Interviewer: The target is a chalcone isomerase domain-containing protein from Pseudoalteromonas, possibly just one domain of it: MLGRLLLCLTLATNVAYASVAQKLIPSAKPVGDSPTLTYLFWDIYQATLYAPDGEFDTASPFILKLHYLRDLNGEEIAKRSIEEMKKQGFKDEVQLSAWFRQMRTIFPNVTNGTELYGLRTEQGSSRFYRGATLIGEVDDPQFTKHFFAIWLSENTSEPAMRKALLNEN

The starting binder is this nanobody: QVQLQESGGGLVQAGGSLRLSCAASAAGVRIDLMGWYRQAPGKERAAAAAAETRDTTIAADSVKGRFTISRDNAKNTVYLQMNSLKPEDTAVYYCAAGLNPESFDEYWGQGTQVTVSS

This is the structural model for those sequences.
Amino acid sequence: MLGRLLLCLTLATNVAYASVAQKLIPSAKPVGDSPTLTYLFWDIYQATLYAPDGEFDTASPFILKLHYLRDLNGEEIAKRSIEEMKKQGFKDEVQLSAWFRQMRTIFPNVTNGTELYGLRTEQGSSRFYRGATLIGEVDDPQFTKHFFAIWLSENTSEPAMRKALLNEN
Amino acid sequence: QVQLQESGGGLVQAGGSLRLSCAASAAGVRIDLMGWYRQAPGKERAAAAAAETRDTTIAADSVKGRFTISRDNAKNTVYLQMNSLKPEDTAVYYCAAGLNPESFDEYWGQGTQVTVSS
């Protein structure tokens, strides 16, 4: 009886279940904090950066998780992503137009509680997931560089968010 | 385009009251949120209170119970009633307007000084 109780407690307390991040990168751990993007008084999403063993490297796989706190239109999310790339200094309007069309096809409408995951793959592509479900991929290393730069570049529009994501507070 | 016109700032003794107004002129543009930020000397601009078109209001913890925000959607005007004013409420008060949560377009007034003397 005592050995079964210890086994049951061990099974109940030590049963690990993989997060979506761990399903995508088995050793994934948060790199830093989970800051909230707030625009005026609107809380938009909480962001978390995951990397292998929690050690971020732009040349290795990583995951950006966005936990949305408000309903947003997917086409407007894509449009906003393009505007942020332009603010970072990317000027090629033909390429931006092509990337907008890809993102508009991939990005769903979101509601409060929707979780979207952006995976930078080993090959430098961007895969997008709604929860655990693959919803699209942009197989273009230039897209991947400039898309994730929205949060992770030193020129981000949200420097406090970047510092929190990267554990540089 | 949205233009914001603030009024009602000034000098007041501690414990006193002021009422700020901000009117938006917005030709053909719906404004989902209007609110007030404040910037004390040497500090970053911080949220004070906001009202959305659906009668949802938000107030910062530091002003809860003392400041009341109200909004007249027909006039695109927001009011901030500031009661029991304290010297730490001394700041430039900025009206801000957000069209909707997706656009990230924000509009700001020129600011109005509120000074609370002890």

How does it sit on the target?

Designer: It gathers around the target's hydrophobic stretch Y39, L40, F41 and W42. Numbering each chain sequentially, without an antibody scheme, the binder covers that stretch with L33 in CDR1, A50, E52 and I58 in CDR2, and framework residues including Y37. CDR3 hydrogen-bonds to target Y39 through its backbone and reaches the helix carrying target E76 and R80. Every structure and change in binding here is computed, not measured.

Interviewer: The first round is P101Y, in CDR3. Is predicted binding stronger or weaker?

Designer: Stronger. Proline rests against target W42 and R70. Tyrosine keeps both, adds I44, D71 and L72, and hydrogen-bonds to the D71 backbone. A large ring with a polar tip seems to suit this partly greasy, partly polar surface. Y101 carries forward.

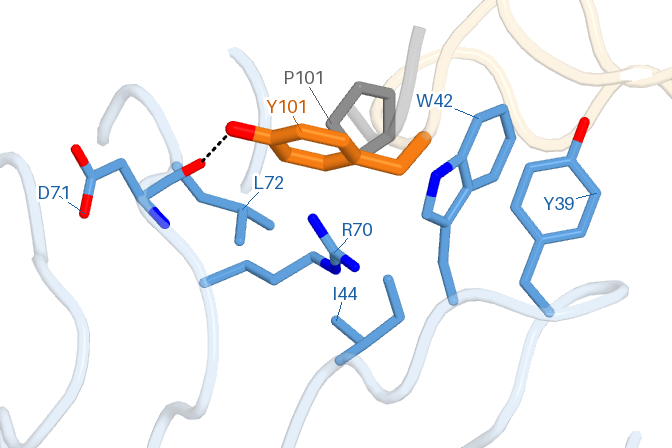
P101Y, with the old side chain gray, the new one orange, and target residues including W42, R70 and D71 blue. Throughout, dashed lines are the polar contacts of just the one model drawn; the discussion ignores those that don't recur across predictions.

Interviewer: With L33I and E102S added, would the complex be more or less stable?

Designer: Far more stable, by prediction. I33 keeps leucine's contacts with target L40, F41 and W42 and adds Y39. Binder E102 lies against target L72 and E76, whereas serine hydrogen-bonds to the E76 backbone and touches K79 and R80. Binder R54 also gains a salt bridge to target E76. Removing an acid beside an acid may help, though neither substitution is isolated. Both stay.

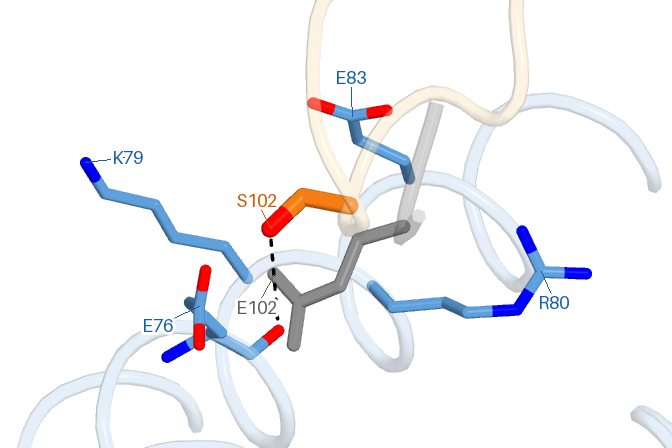
E102S beside target E76, K79, R80 and E83, with the old binder laid onto the new pose.

Interviewer: Does I33L with S103R improve the predicted affinity?

Designer: No, it drops sharply. Leucine holds target F41 and W42 but loses Y39 and L40. Binder S103 only grazes target R80, E83 and K87, and arginine finds no lasting partner there. Either substitution could be responsible, and neither is kept.

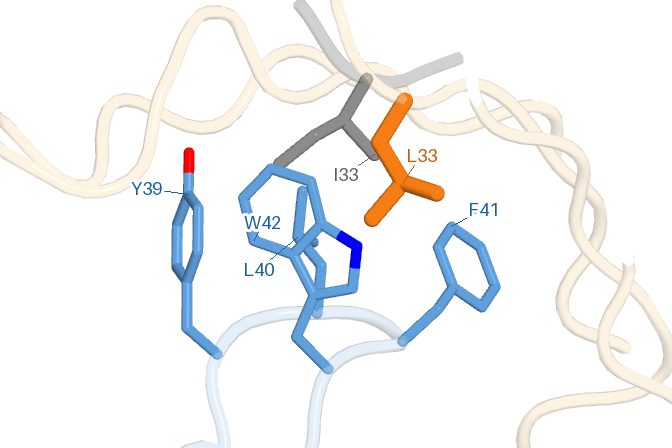
I33L beside target Y39, L40, F41 and W42.

Interviewer: Are G35L, N100I and Y101F together likely to make the binder stickier?

Designer: No, it's predicted to be far less sticky. In the best design so far, G35 in CDR1 skims target F41, the N100 backbone bonds to target Y39, and Y101 hydrogen-bonds to target R70. The variant can't be placed reliably, so crowding at 35 and the missing tyrosine hydroxyl are only possible causes.

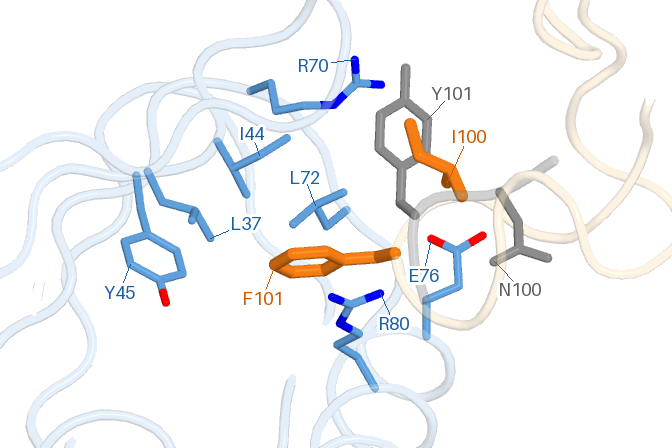
Y101F and N100I, with target residues including I44, R70 and L72.

Interviewer: Assume Y101S, S102T and S103G go in. Is binding predicted to drop?

Designer: Yes, steeply. The binder loses Y101's packing against target Y39, I44, R70 and L72, along with S102's hold on the helix, and neither replacement makes a stable contact. G103 gains a backbone hydrogen bond to target R80, apparently too little to compensate.

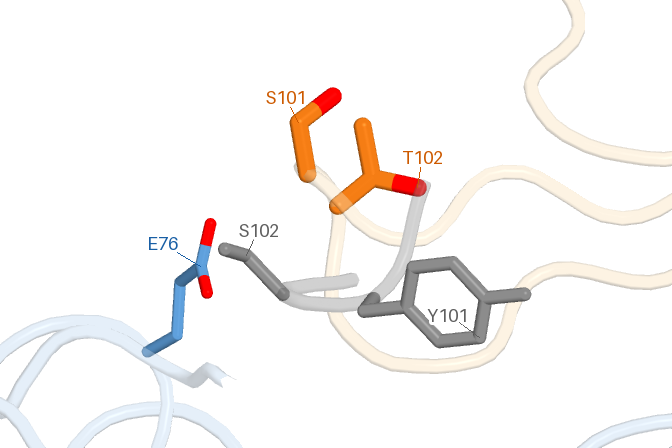
Y101S and S102T near target E76, with the old binder laid onto the new pose.

Interviewer: What's the verdict on E52D, N100F and S102V?

Designer: Very unfavourable, with much weaker predicted binding. D52 keeps the salt bridge to target R70, but the binder shifts. F100 lies against target Y39 and I44 without the earlier backbone bond, and V102 leaves target E76 for a site near Y45, I150 and W151. Binder Y37 loses its hold on target L40 and F41, so the new hydrophobic contacts may come at the expense of the central ones.

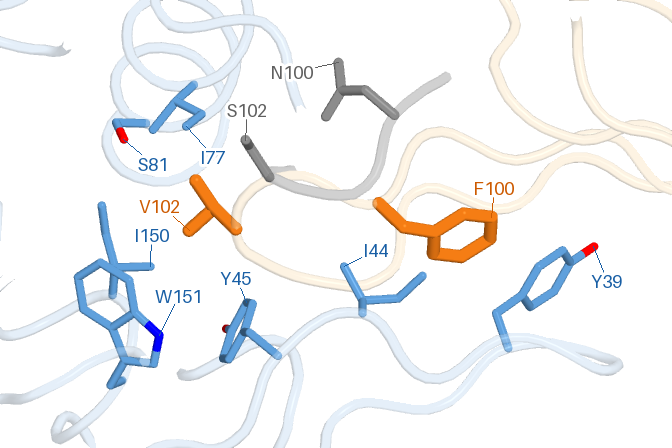
S102V and N100F near target Y39, I44, I150 and W151, with the old binder laid onto the new pose.

Interviewer: And N100E alone: stronger or weaker?

Designer: Weaker, in the prediction. The backbone hydrogen bond to target Y39 disappears, and the new carboxylate sits near target E76. Repulsion between them plausibly disturbs CDR3. The binder keeps N100.

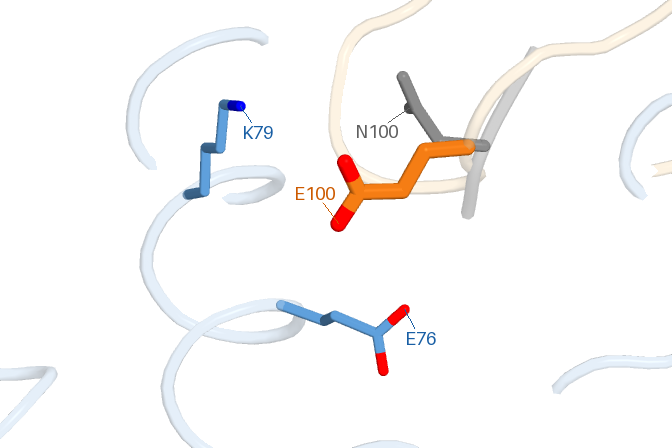
N100E beside target E76 and K79.

Interviewer: Would E52D by itself make the complex more or less stable?

Designer: More stable, as modelled. Aspartate is one carbon shorter, and it keeps the salt bridge to target R70 while giving up glutamate's contact with W42. Binder T56 and Y101 now touch that tryptophan, perhaps because the shorter acid lets its neighbours settle closer. This becomes the best design so far.

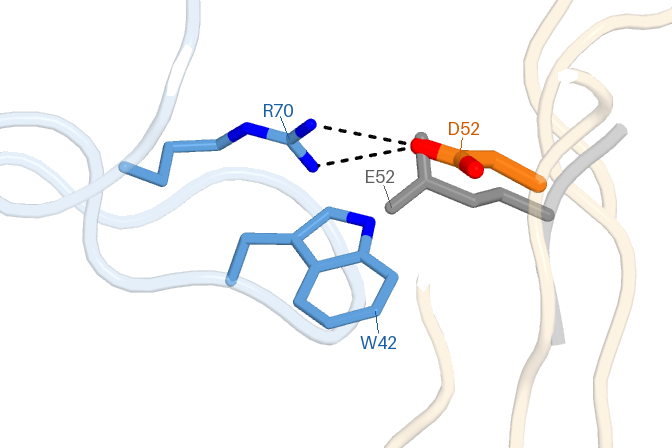
E52D beside target W42 and R70.

Interviewer: Does E106D, in CDR3, improve affinity?

Designer: No, predicted affinity falls a long way. E106 leans on target L40, and aspartate may be too short to do so. With no trustworthy pose for the variant, that remains a guess.

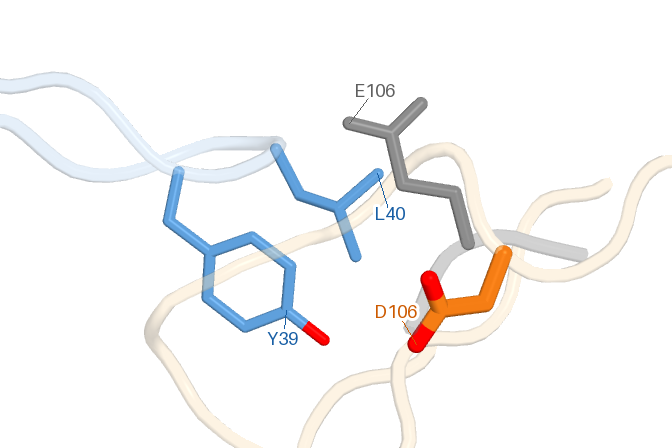
E106D near target Y39 and L40, with the variant laid onto the earlier pose.

Interviewer: Is a round with G98D, N100S and Y101F likely to give a stickier binder?

Designer: No, it's expected to be much less sticky, and its pose is uncertain. Binder G98 sits at the fringe of target Y39 and L40, where a charge could be unwelcome. Phenylalanine also lacks the hydroxyl Y101 can offer target R70, and I can't tell whether S100 keeps the backbone bond to target Y39.

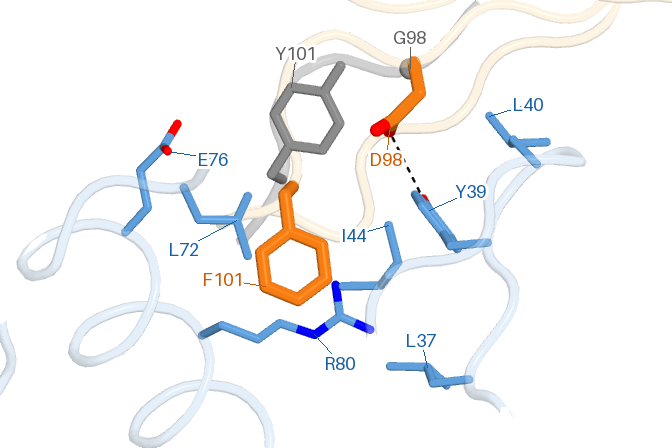
Y101F and G98D, with target residues including Y39, L40 and L72.

Interviewer: Suppose I58A, N100S and F104P are introduced. Is binding predicted to drop?

Designer: Yes, heavily, again without a dependable pose. Beforehand, binder I58 touches target W42, N100 bonds to target Y39, and F104 lies against target L37, Y39 and R80. Proline removes that aromatic ring and constrains the CDR3 backbone, a plausible cost, though the three effects aren't separated.

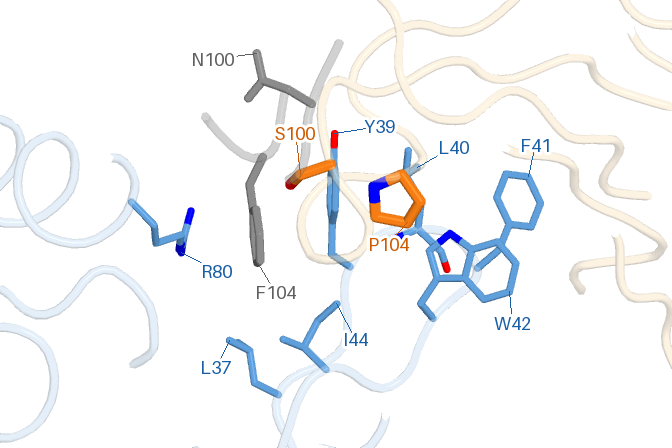
F104P and N100S near target L37, Y39 and R80, with the variant laid onto the earlier pose.

Interviewer: What's the verdict on T53S, in CDR2?

Designer: Strongly unfavourable for predicted binding. Neither residue makes lasting contact with the target, so direct contacts don't explain it. Elsewhere, binder R54 loses its salt bridge to target E76, and binder N100 its bond to target Y39. Threonine may support the loop's shape.

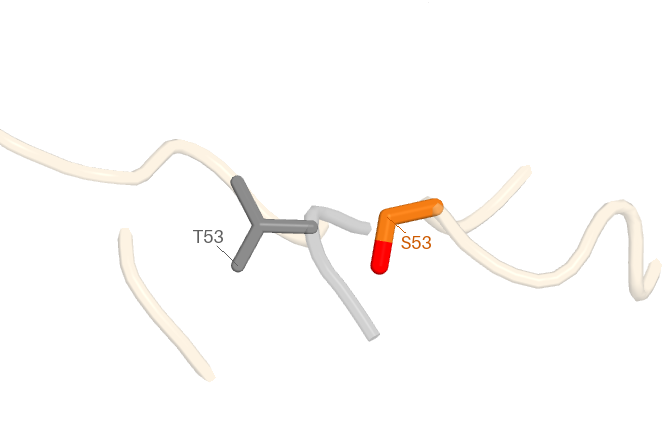
T53S, with no target residue close enough to be drawn.

Interviewer: F104Y with E106K: stronger or weaker binding?

Designer: Predicted to be weaker. Y104 touches the same target L37, Y39 and R80 as phenylalanine, and K106 keeps target L40 while adding Y39, which hardly explains a decline. Binder S102 does lose its packing and backbone bond with target R80, possibly an indirect cost of either substitution.

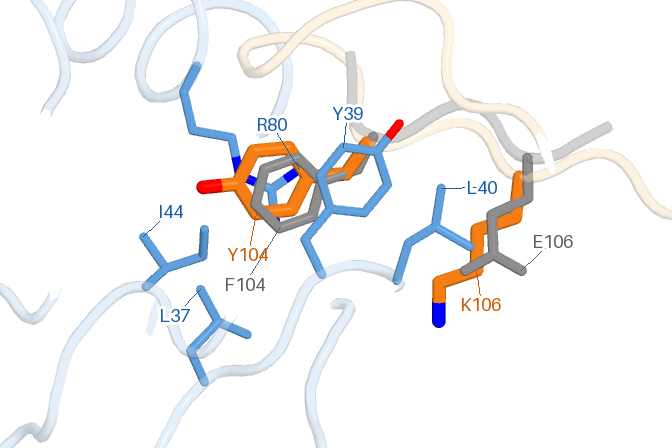
F104Y and E106K, with target residues including L37, Y39, L40 and R80.

Interviewer: With only I58A, would the complex be more or less stable?

Designer: About equally stable, by prediction. Alanine still reaches target W42, and binder A50 now touches that ring too. Isoleucine's bulk seems dispensable, which points toward N100S or F104P in the earlier triple. The best design so far still has I58.

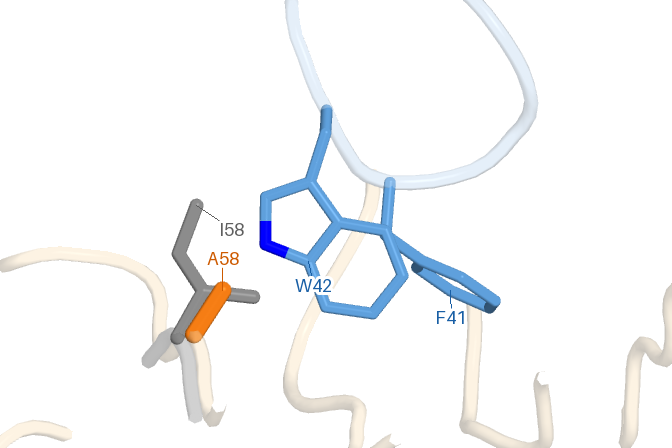
I58A beside target F41 and W42.

Interviewer: Do T56Y, I58F and D105K improve affinity?

Designer: Yes, predicted affinity improves. In CDR2, T56 and I58 each touch only target W42. Y56 adds target R70 and D71, hydrogen-bonding to the latter, while F58 spans target F41 and W42. In CDR3, K105 keeps aspartate's backbone bond to target Y39. Broader aromatic packing is a reasonable explanation, but the credit belongs to the set, and all three carry forward.

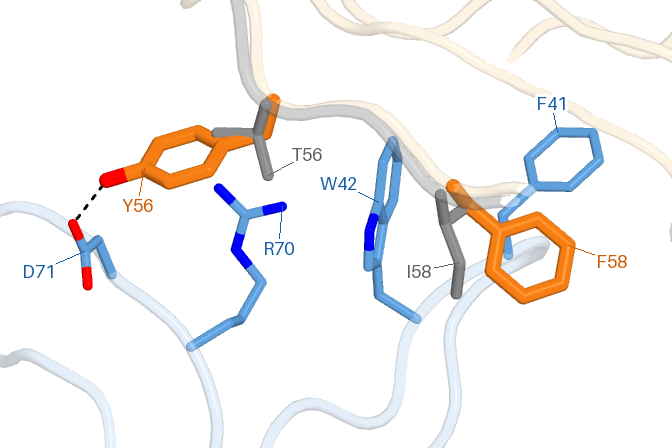
T56Y and I58F beside target F41, W42, R70 and D71.

Interviewer: Assume S102R is introduced. Is binding predicted to drop?

Designer: Yes, by a lot. Serine fits against the target helix, bonding with E76 and R80. Arginine instead forms a salt bridge with target D71 and touches E76, the binder shifts, and its D52 loses the salt bridge to target R70. The long side chain probably can't fit where serine does.

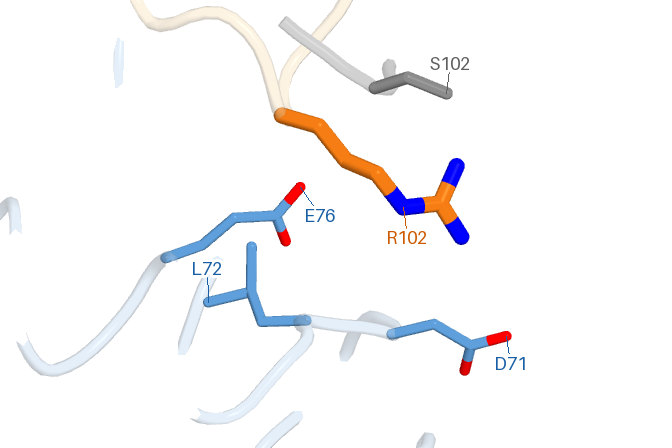
S102R near target D71, L72 and E76, with the old binder laid onto the new pose.

Interviewer: Which design is best overall?

Designer: The one carrying L33I, E52D, T56Y, I58F, P101Y, E102S and D105K. It has a confidently modelled interface and is predicted to bind far better than the start: QVQLQESGGGLVQAGGSLRLSCAASAAGVRIDIMGWYRQAPGKERAAAAAADTRDYTFAADSVKGRFTISRDNAKNTVYLQMNSLKPEDTAVYYCAAGLNYSSFKEYWGQGTQVTVSS

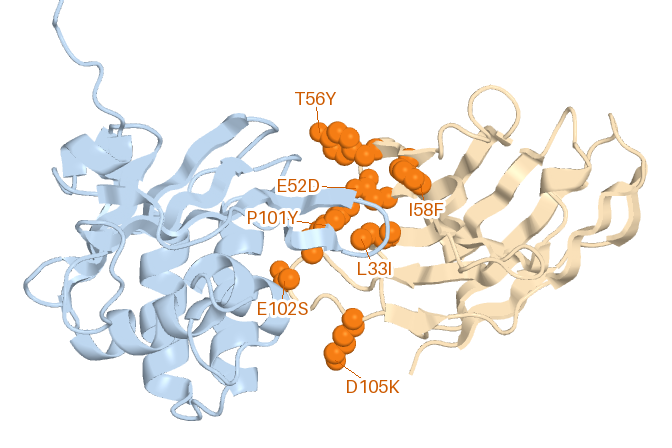
The final complex, with the target pale blue, the binder pale orange, and side chains that differ from the start as orange spheres.

Interviewer: So what does this target want from a binder?

Designer: The predictions favour hydrophobic and aromatic cover over target Y39 through W42, supplied by binder I33, Y37, Y56, F58 and F104, with CDR3 backbone bonds to target Y39. Around target R70, they favour a tyrosine at binder position 101 and a short acid at 52. Against the target helix they favour a small polar serine at 102; every variant replacing it fares much worse, though only arginine is tried alone.

They also favour leaving binder T53 and E106 in place, since even conservative substitutions there are costly. The things to avoid appear to be acids at 100 or 102 near target E76, and new contacts that pull the binder off its hydrophobic footing.